# Refining a nanobody against a Bacteroidota acyl carrier protein

The starting design is a nanobody (VHH) modelled against the helical face of an acyl carrier protein from Bacteroidota.

Target sequence: MNVEQFIRRFAEQFDETPTHDFTVDTRFKENDEWSSMTALSLIAMVDESYSVRLTGDDIRQSSTIKDIYDIVSAKIPNQQA

Starting nanobody: QVQLVESGGGLVQAGGSLRLSCAASGFTISTYAAAWYRQAPGKEREWVAAIDESGSKTRYADSVKGRFTISRDNAKNTVYLQMNSLKPEDTAVYYCNVDQLLRPIGGREYWGQGTQVTVSA

Modelled complex:
């Protein structure tokens, strides 16, 4: 799973925050746009782009984009395909 | 007992409409964001639509945008999915999900058991 592409897709869920503000270390819950809709959009993006389920608990336990990336990466059942 | 129960599924011809309901009992849905998912036979479950706690903001998968409308009635403790212009590829079990997504500790999530939607050509 490509981390730069993941960050771009993550950033796309935020309508008003410039993409260049997003890195692996970004604390996304501290962004002014963080809301239940932003969280739902992330869950939807992960489902659509990676075919795995990001849960509410996964988001609750995460602080940075890296945390979400690691959770999603671990859930992909066949990373060799 | 806490329950989230979908209803309104069934068999419909292509081009038809169905309205799904997702009723909560044993808890109050107004503090929960809600979403609909679907799973076709032999496929991964996929996200369909989402709505925030108040019903003021919605989001849709591209495959259903313009055809499906998610809504909620917090006074009736229910989430809805209006499905119009149905296609055979919409055939799936539809699941309702609710989650207290912004609650930092102790946030709860519930799933319904699903309702079958079958769209014949």
């Amino acid at each position: 799973m490509n981390v730069e592409q993941f960050i771009r897709r993550f950033a796309e869920q935020f309508d008003e925050t410039p993409t260049h503000d997003f890195t692996v270390d970004t604390r996304f819950k501290e962004n002014d746009e963080w809301s239940s809709m932003t969280a739902l959009s992330l869950i939807a993006m992960v489902d659509e782009s990676y075919s795995v389920r990001l849960t509410g608990d996964d988001i609750r336990q995460s602080s940075t984009i890296k945390d979400i990336y690691d959770i999603v990466s671990a859930k992909i059942p066949n990373q060799q395909a | 007992q806490v329950q989230l129960v979908e209803s309104g599924g069934g068999l419909v011809q292509a081009g038809g409409s169905l309205r799904l309901s997702c009723a909560a009992s044993g808890f109050t849905i107004s503090t929960y964001a809600a979403a609909w998912y679907r799973q076709a036979p032999g496929k991964e479950r996929e996200w369909v639509a989402a709505i925030d706690e108040s019903g003021s903001k919605t989001r849709y998968a591209d495959s259903v945008k313009g055809r499906f409308t998610i809504s909620r009635d917090n006074a009736k403790n229910t989430v809805y999915l209006q499905m119009n212009s149905l296609k055979p590829e919409d055939t799936a079990v539809y699941y309702c999900n609710v989650d207290q997504l912004l609650r930092p500790i102790g946030g709860r999530e519930y799933w319904g058991q699903g309702t079958q939607v079958t769209v014949s050509a």

Numbering runs sequentially along each chain rather than following an antibody scheme. The nanobody's Ala33, Trp47, Ala50 and Leu101 cover a target helix bearing Ala39, Leu40, Ile43, Ala44 and Asp47. CDR2 meets the start of that helix, around target Ser36 and Met37, while Leu102 in CDR3 rests on the preceding loop. Nearby, nanobody Asp99 and Glu109 form salt bridges with target Arg60 and Arg53, respectively.

All structures here are computed, and each gain or loss in binding reflects a model's assessment of the interface, not a measurement. Every change is made in the nanobody, starting from the best design so far.

## Trial 1: Leu101Trp/Gly107Tyr

The calculation disfavors this pair of CDR3 changes. Trp101 keeps leucine's contacts with target Ala39, Leu40 and Ile43 and extends to Ser36 and Gly56. Tyr107 hydrogen-bonds to target Asp57 and Arg60, which glycine only grazed. However, nanobody Ala33 loses contact with target Leu40, so the bulky indole may disturb the fit around it. Both changes are dropped.

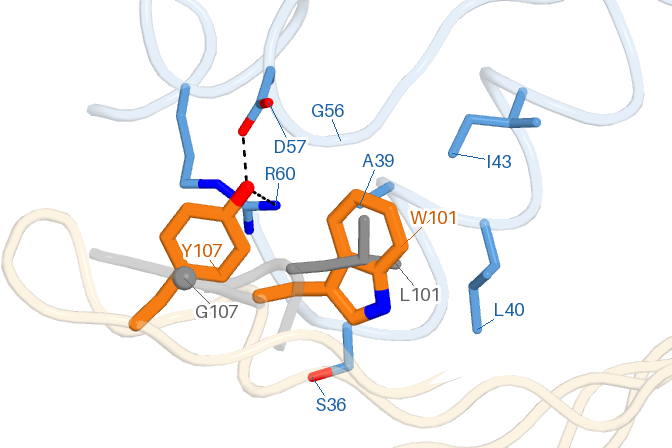
Leu101Trp/Gly107Tyr near target Leu40, Ile43, Asp57 and Arg60, with old side chains in gray, new ones in orange and target residues in blue. These views use one predicted model apiece and draw its polar contacts as dashes; the text follows the consensus of the predictions, so the two can differ.

## Trial 2: Glu53Phe/Arg59Glu

Changing these CDR2 residues is predicted to impair binding. Originally, Glu53 hydrogen-bonds to target Ser36, and Arg59 to target Gln13 and Ser41. Phenylalanine's side chain cannot hydrogen-bond, and glutamate reverses the charge at 59. The model cannot place this variant reliably, so there are no new contacts to interpret, and it is discarded.

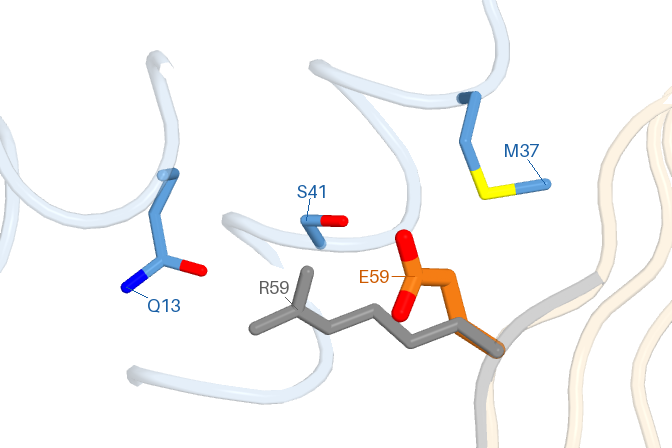
Arg59Glu, laid onto the earlier design's pose, beside target Gln13, Met37 and Ser41.

## Trial 3: Arg59Leu/Leu102Met

This combination is favored by the calculation. Leu59 gives up arginine's hydrogen bonds and lies against target Met37, Leu40 and Ser41, while nanobody Asp52 gains contact with Met37. Met102 touches target Trp34, Ser35 and Ser36, just as leucine did. Matching a nonpolar side chain to the methionine and leucine patch plausibly helps, though the two changes are not separated. Both are carried forward.

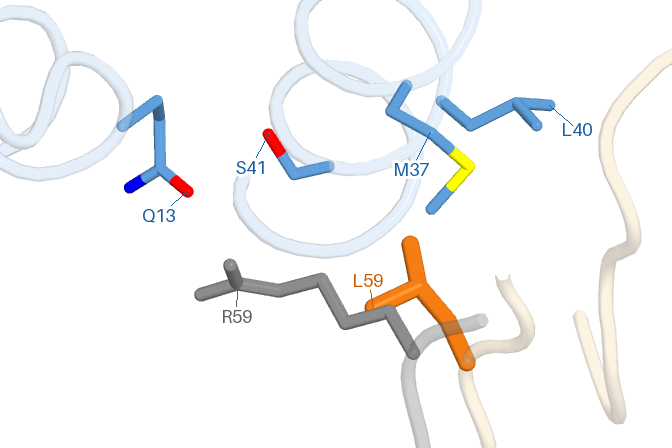
Arg59Leu beside target Gln13, Met37, Leu40 and Ser41.

## Trial 4: Glu53Phe/Lys57Arg

Predicted binding weakens with these CDR2 changes. Phe53 still touches target Ser36 but loses glutamate's hydrogen bond. Arg57 leans on target Met37 as lysine did, while nanobody Asp52 loses its contact there. Either the missing hydrogen bond or crowding by arginine could be responsible, and neither change is kept.

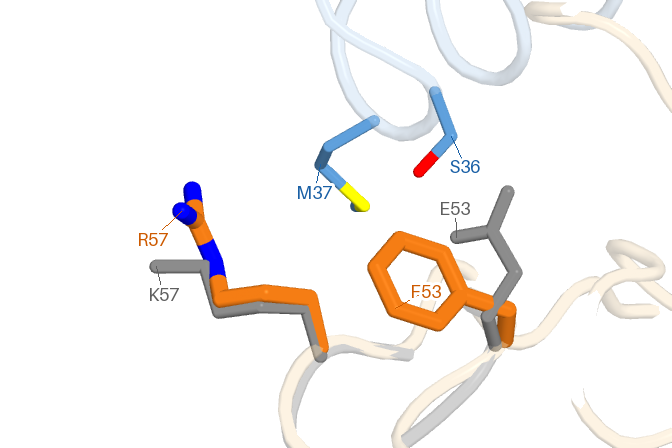
Lys57Arg and Glu53Phe near target Ser36 and Met37.

## Trial 5: Ile51Val/Asp99Leu

The calculation strongly disfavors this variant. Position 51 in CDR2 has only glancing contact with either side chain. In CDR3, Leu99 trades the salt bridge with target Arg60 for contact with Leu40, and the whole pose shifts. Nanobody Leu59 and Leu101 both come off target Leu40, and Met102 leaves target Ser36. The new leucine may be competing for a surface that is already well covered. The pair is rejected.

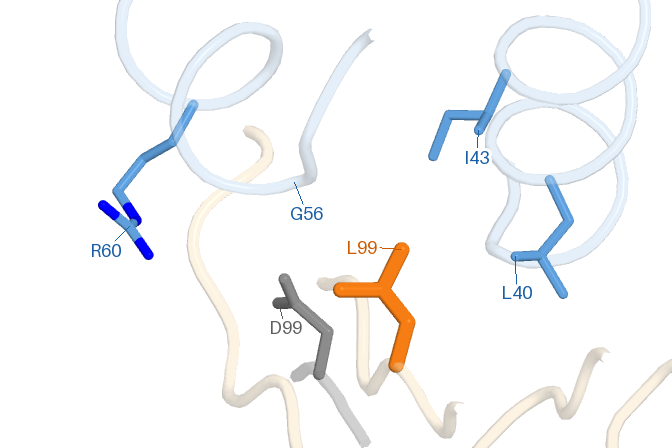
Asp99Leu among target Leu40, Ile43, Gly56 and Arg60.

## Trial 6: Lys57Gly

This single CDR2 change is predicted to improve binding greatly. Lysine lay against target Met37, whereas glycine hardly reaches it. Elsewhere, nanobody Leu101 loses contact with target Ala39, and nanobody Glu109 no longer sits near the like charge of target Asp57. The contacts do not readily explain so large a gain, but removing a long, charged side chain may let CDR2 settle beside the nonpolar methionine. Gly57 joins the best design so far.

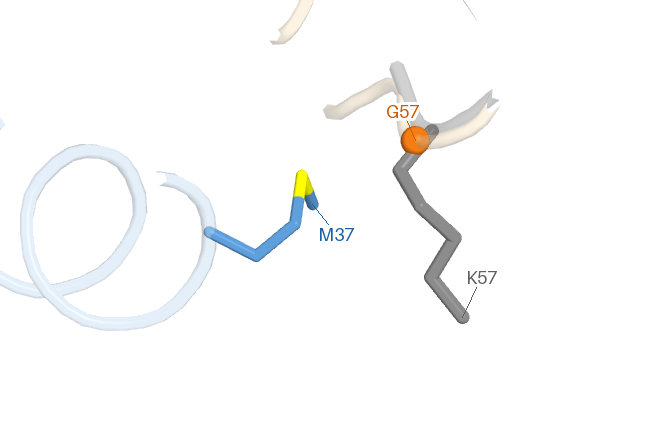
Lys57Gly next to target Met37.

## Trial 7: Ile105Gln

Predicted binding is essentially unchanged. Neither isoleucine nor glutamine at this CDR3 position makes lasting contact with the target, which probably explains why polarity matters so little here. Ile105 stays.

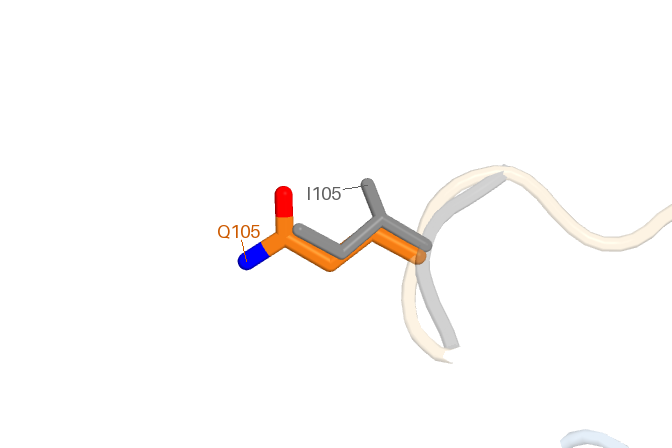
Ile105Gln, with no target residue close enough to be drawn.

## Trial 8: Ile105Gln/Gly107Tyr

The calculation is indifferent to this pair. Gln105 now brushes target Arg60, and Tyr107 hydrogen-bonds to that arginine through its backbone, an interaction that needs no aromatic ring. Neither change is adopted. Tyrosine's tolerance here suggests that Trp101 was the likelier problem in trial 1, although the surrounding design differs.

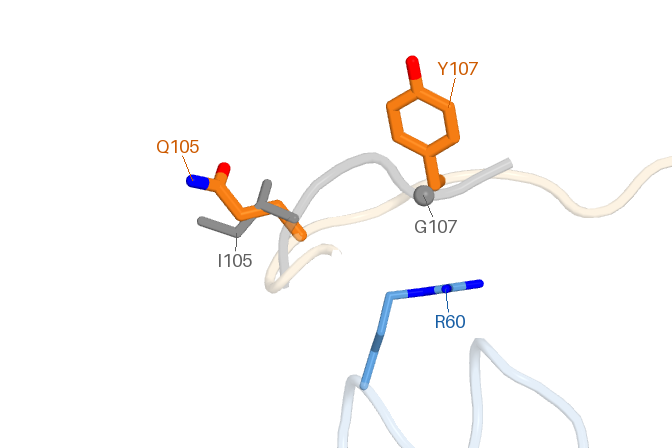
Gly107Tyr and Ile105Gln beside target Arg60.

## Trial 9: Gln100Asn/Ile105Gln

These CDR3 changes leave predicted binding about level. The shorter Asn100 loses the backbone hydrogen bond that Gln100 made with target Arg60, and Gln105 stays clear of the target. That bond appears dispensable, but nothing is gained, so the best design so far stands.

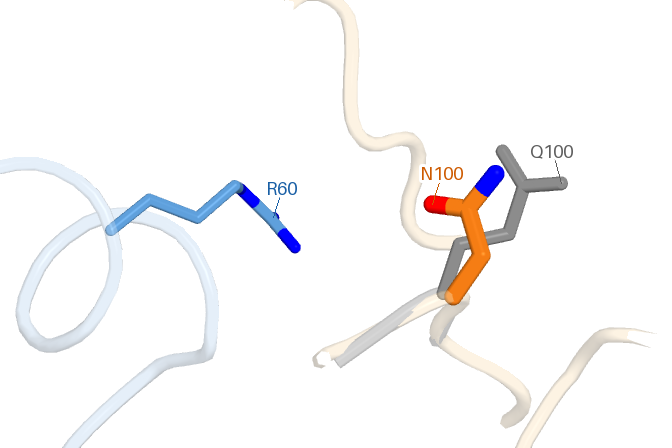
Gln100Asn near target Arg60.

## Trial 10: Arg103Ser

This change is neither favored nor disfavored. Arginine and serine alike only skim target Arg60 from CDR3. Removing a positive charge near another might seem useful, but the two are probably too loosely associated for it to matter. Arg103 remains.

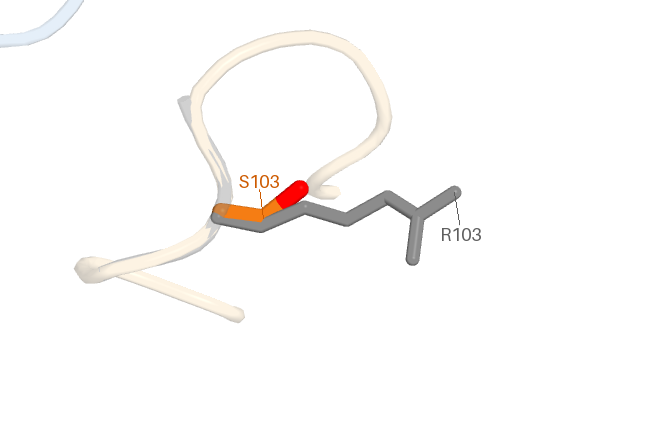
Arg103Ser, with no target residue near enough to appear.

## Trial 11: Thr31Ser

The calculation registers no real difference. This CDR1 position has no persistent target contact before or after, so removing a methyl group leaves the interface much as it was. Thr31 is retained.

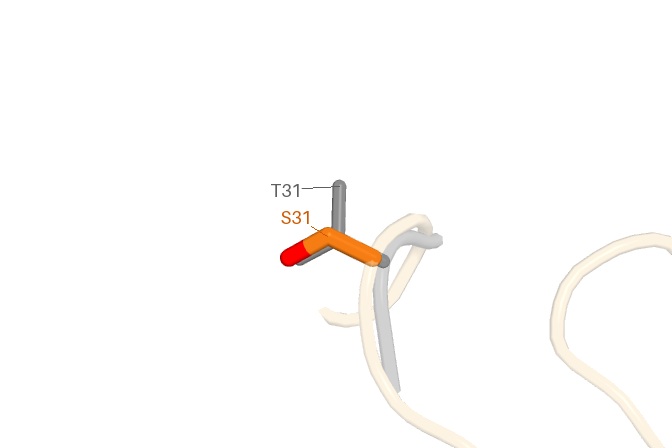
Thr31Ser, shown without target residues because none is close enough.

## Trial 12: Ala33Val/Gly107Tyr

Predicted binding holds steady with these larger side chains. Val33 in CDR1 touches target Leu40 as alanine did. Tyr107 lies against target Asp57 and Arg60, hydrogen-bonding to the aspartate, and nanobody Leu101 regains target Ala39. The added contacts bring no evident benefit, and the variant is set aside.

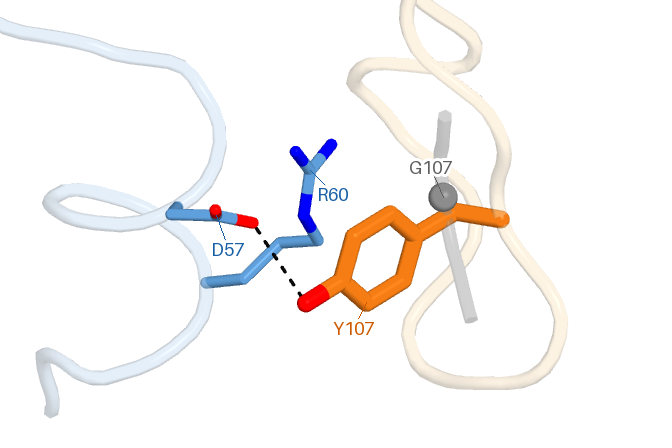
Gly107Tyr alongside target Asp57 and Arg60.

## Trial 13: Asp99Thr

This change is neutral in the calculation and is not kept. Threonine loses the salt bridge to target Arg60 and only grazes Gly56, while the backbone of nanobody Gly107 gains a hydrogen bond to Arg60, perhaps compensating. Losing the salt bridge is therefore unlikely to explain trial 5 by itself; leucine's intrusion or the accompanying Val51 may have mattered more.

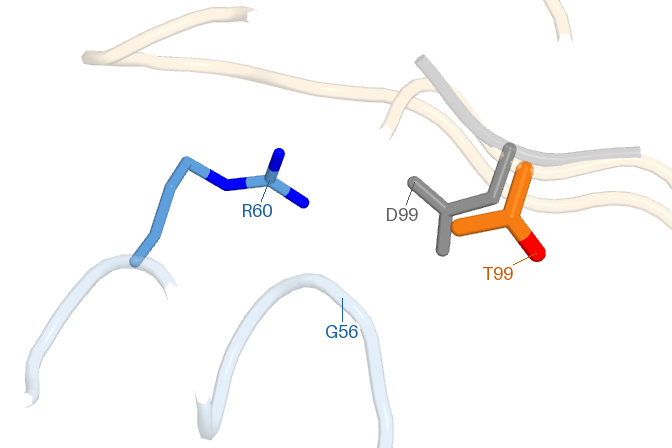
Asp99Thr near target Gly56 and Arg60.

## Trial 14: Asn97Gln/Pro104Gln

Together, these CDR3 changes are predicted to improve binding. Position 97 remains at the fringe of target Arg53. Where proline merely brushed target Arg60, Gln104 lies against it and hydrogen-bonds to its backbone and to target Lys29. Nanobody Gly107 also gains a backbone hydrogen bond to Arg60, and Leu101 recovers target Ala39. Glutamine's reach and its amide, which can both donate and accept hydrogen bonds, offer a plausible explanation, though neither change is tested alone. Both are carried forward.

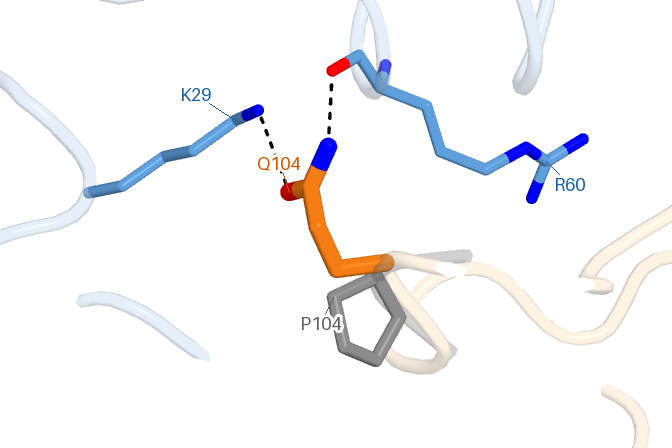
Pro104Gln with target Lys29 and Arg60.

## Trial 15: Leu59Lys/Arg108Tyr

A large loss of binding is predicted for this pair. Lys59 keeps contact with target Met37 and Ser41 but not Leu40, and Tyr108 in CDR3 loses arginine's faint contact with target Arg60. Nanobody Gln104 also loses its hydrogen bonds, and Leu101 slips off target Ala39. A charge beside the nonpolar patch may unsettle the wider interface, though Tyr108 could contribute. Both changes are dropped.

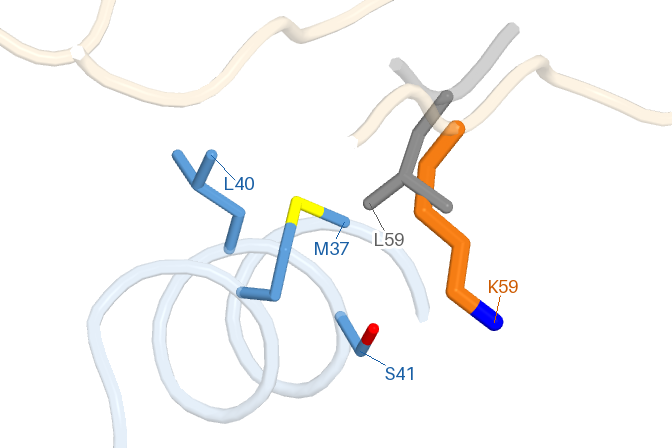
Leu59Lys beside target Met37, Leu40 and Ser41.

## Trial 16: Met102Leu/Gln104Pro

Restoring these two starting residues is disfavored by the calculation. Leu102 covers the same target residues as methionine, Trp34 through Ser36. Pro104 cannot reproduce glutamine's hydrogen bonds to target Lys29 and Arg60, and nanobody Gly107 loses its bond to Arg60 too. The contacts point toward position 104 without excluding an effect at 102. Met102 and Gln104 stay.

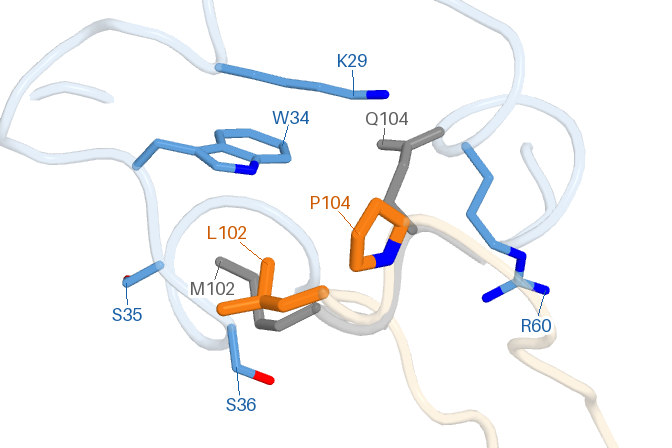
Met102Leu and Gln104Pro near target Lys29, Trp34, Ser35, Ser36 and Arg60.

## Trial 17: Gly57Lys/Leu59Arg

Returning CDR2 to its starting sequence is predicted to impair binding sharply. Lys57 again lies on target Met37, and Arg59 hydrogen-bonds to target Ser41 but leaves Leu40. Nanobody Asp52 loses target Met37, and Gln104 loses its bond to the backbone of target Arg60. Nanobody Asp62 moves away from the like-charged target Glu48, evidently too little compensation. Long, positive side chains again seem poorly suited to this patch, and the reversion is rejected.

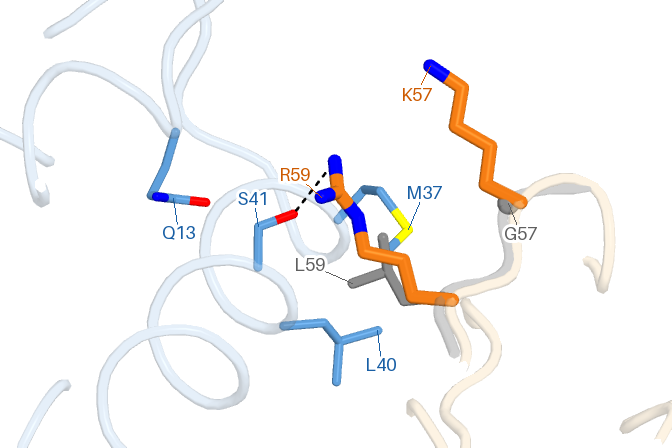
Leu59Arg and Gly57Lys near target Gln13, Met37, Leu40 and Ser41.

## Trial 18: Ala33Leu/Gln97Trp

The calculation finds little to choose between this variant and the best design so far. Leu33 reaches target Ser36 as well as Leu40, and Trp97 contacts Leu40 where glutamine skimmed Arg53. Nanobody Leu101 trades target Leu40 and Ile43 for Gly56 and Ile59, and nanobody Asp62 leaves target Glu48. The extra bulk seems to redistribute the packing without improving it, so neither change is kept.

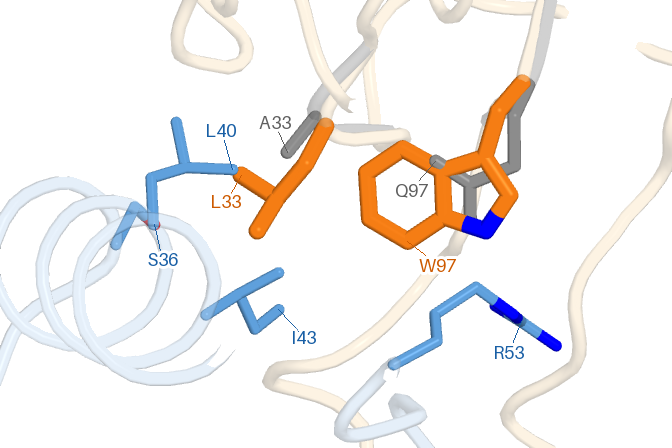
Ala33Leu and Gln97Trp among target Ser36, Leu40, Ile43 and Arg53.

## The final design

The best design overall comes from trial 14 and carries Lys57Gly/Arg59Leu/Asn97Gln/Leu102Met/Pro104Gln. Its interface is confidently modelled, and it is predicted to bind far better than the starting nanobody.

Final nanobody: QVQLVESGGGLVQAGGSLRLSCAASGFTISTYAAAWYRQAPGKEREWVAAIDESGSGTLYADSVKGRFTISRDNAKNTVYLQMNSLKPEDTAVYYCQVDQLMRQIGGREYWGQGTQVTVSA

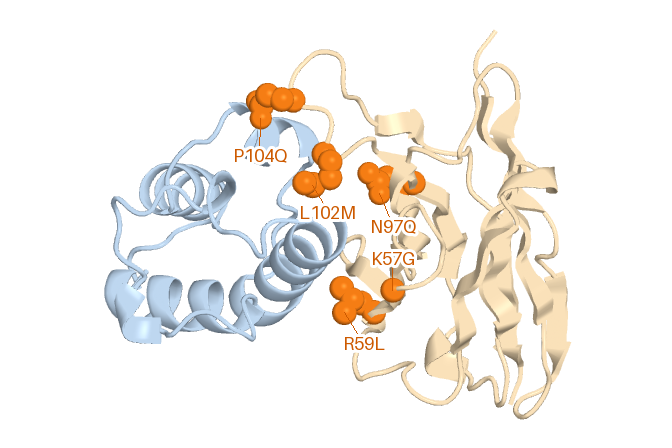
The whole final complex, with the target in pale blue, the nanobody in pale orange and side chains that differ from the start as orange spheres.

## What this target wants from a binder

The predictions favor nonpolar coverage of the target helix around Met37, Leu40 and Ile43. Nanobody Leu59 and Leu101 supply it, supported by Ala33, Ala50 and framework Trp47, while Met102 covers target Trp34 through Ser36. Beside target Met37, less is preferred: glycine at nanobody position 57 is the only gain traced to a single change.

Around this patch, the favored design uses polar partners. Nanobody Gln104 reaches target Lys29 and Arg60, Glu53 hydrogen-bonds to target Ser36, and Asp99 and Glu109 pair with target Arg60 and Arg53, although threonine serves about as well at 99. Changes tried at nanobody positions 31, 100, 103 and 105 make little predicted difference.

The calculations argue against long, charged side chains at nanobody positions 57 and 59. More tentatively, since each came with another change, they discourage Phe53, Leu99, Trp101 and Pro104. Extra bulk around target Leu40 brings no predicted gain, so a new contact there should be weighed against the ones it displaces.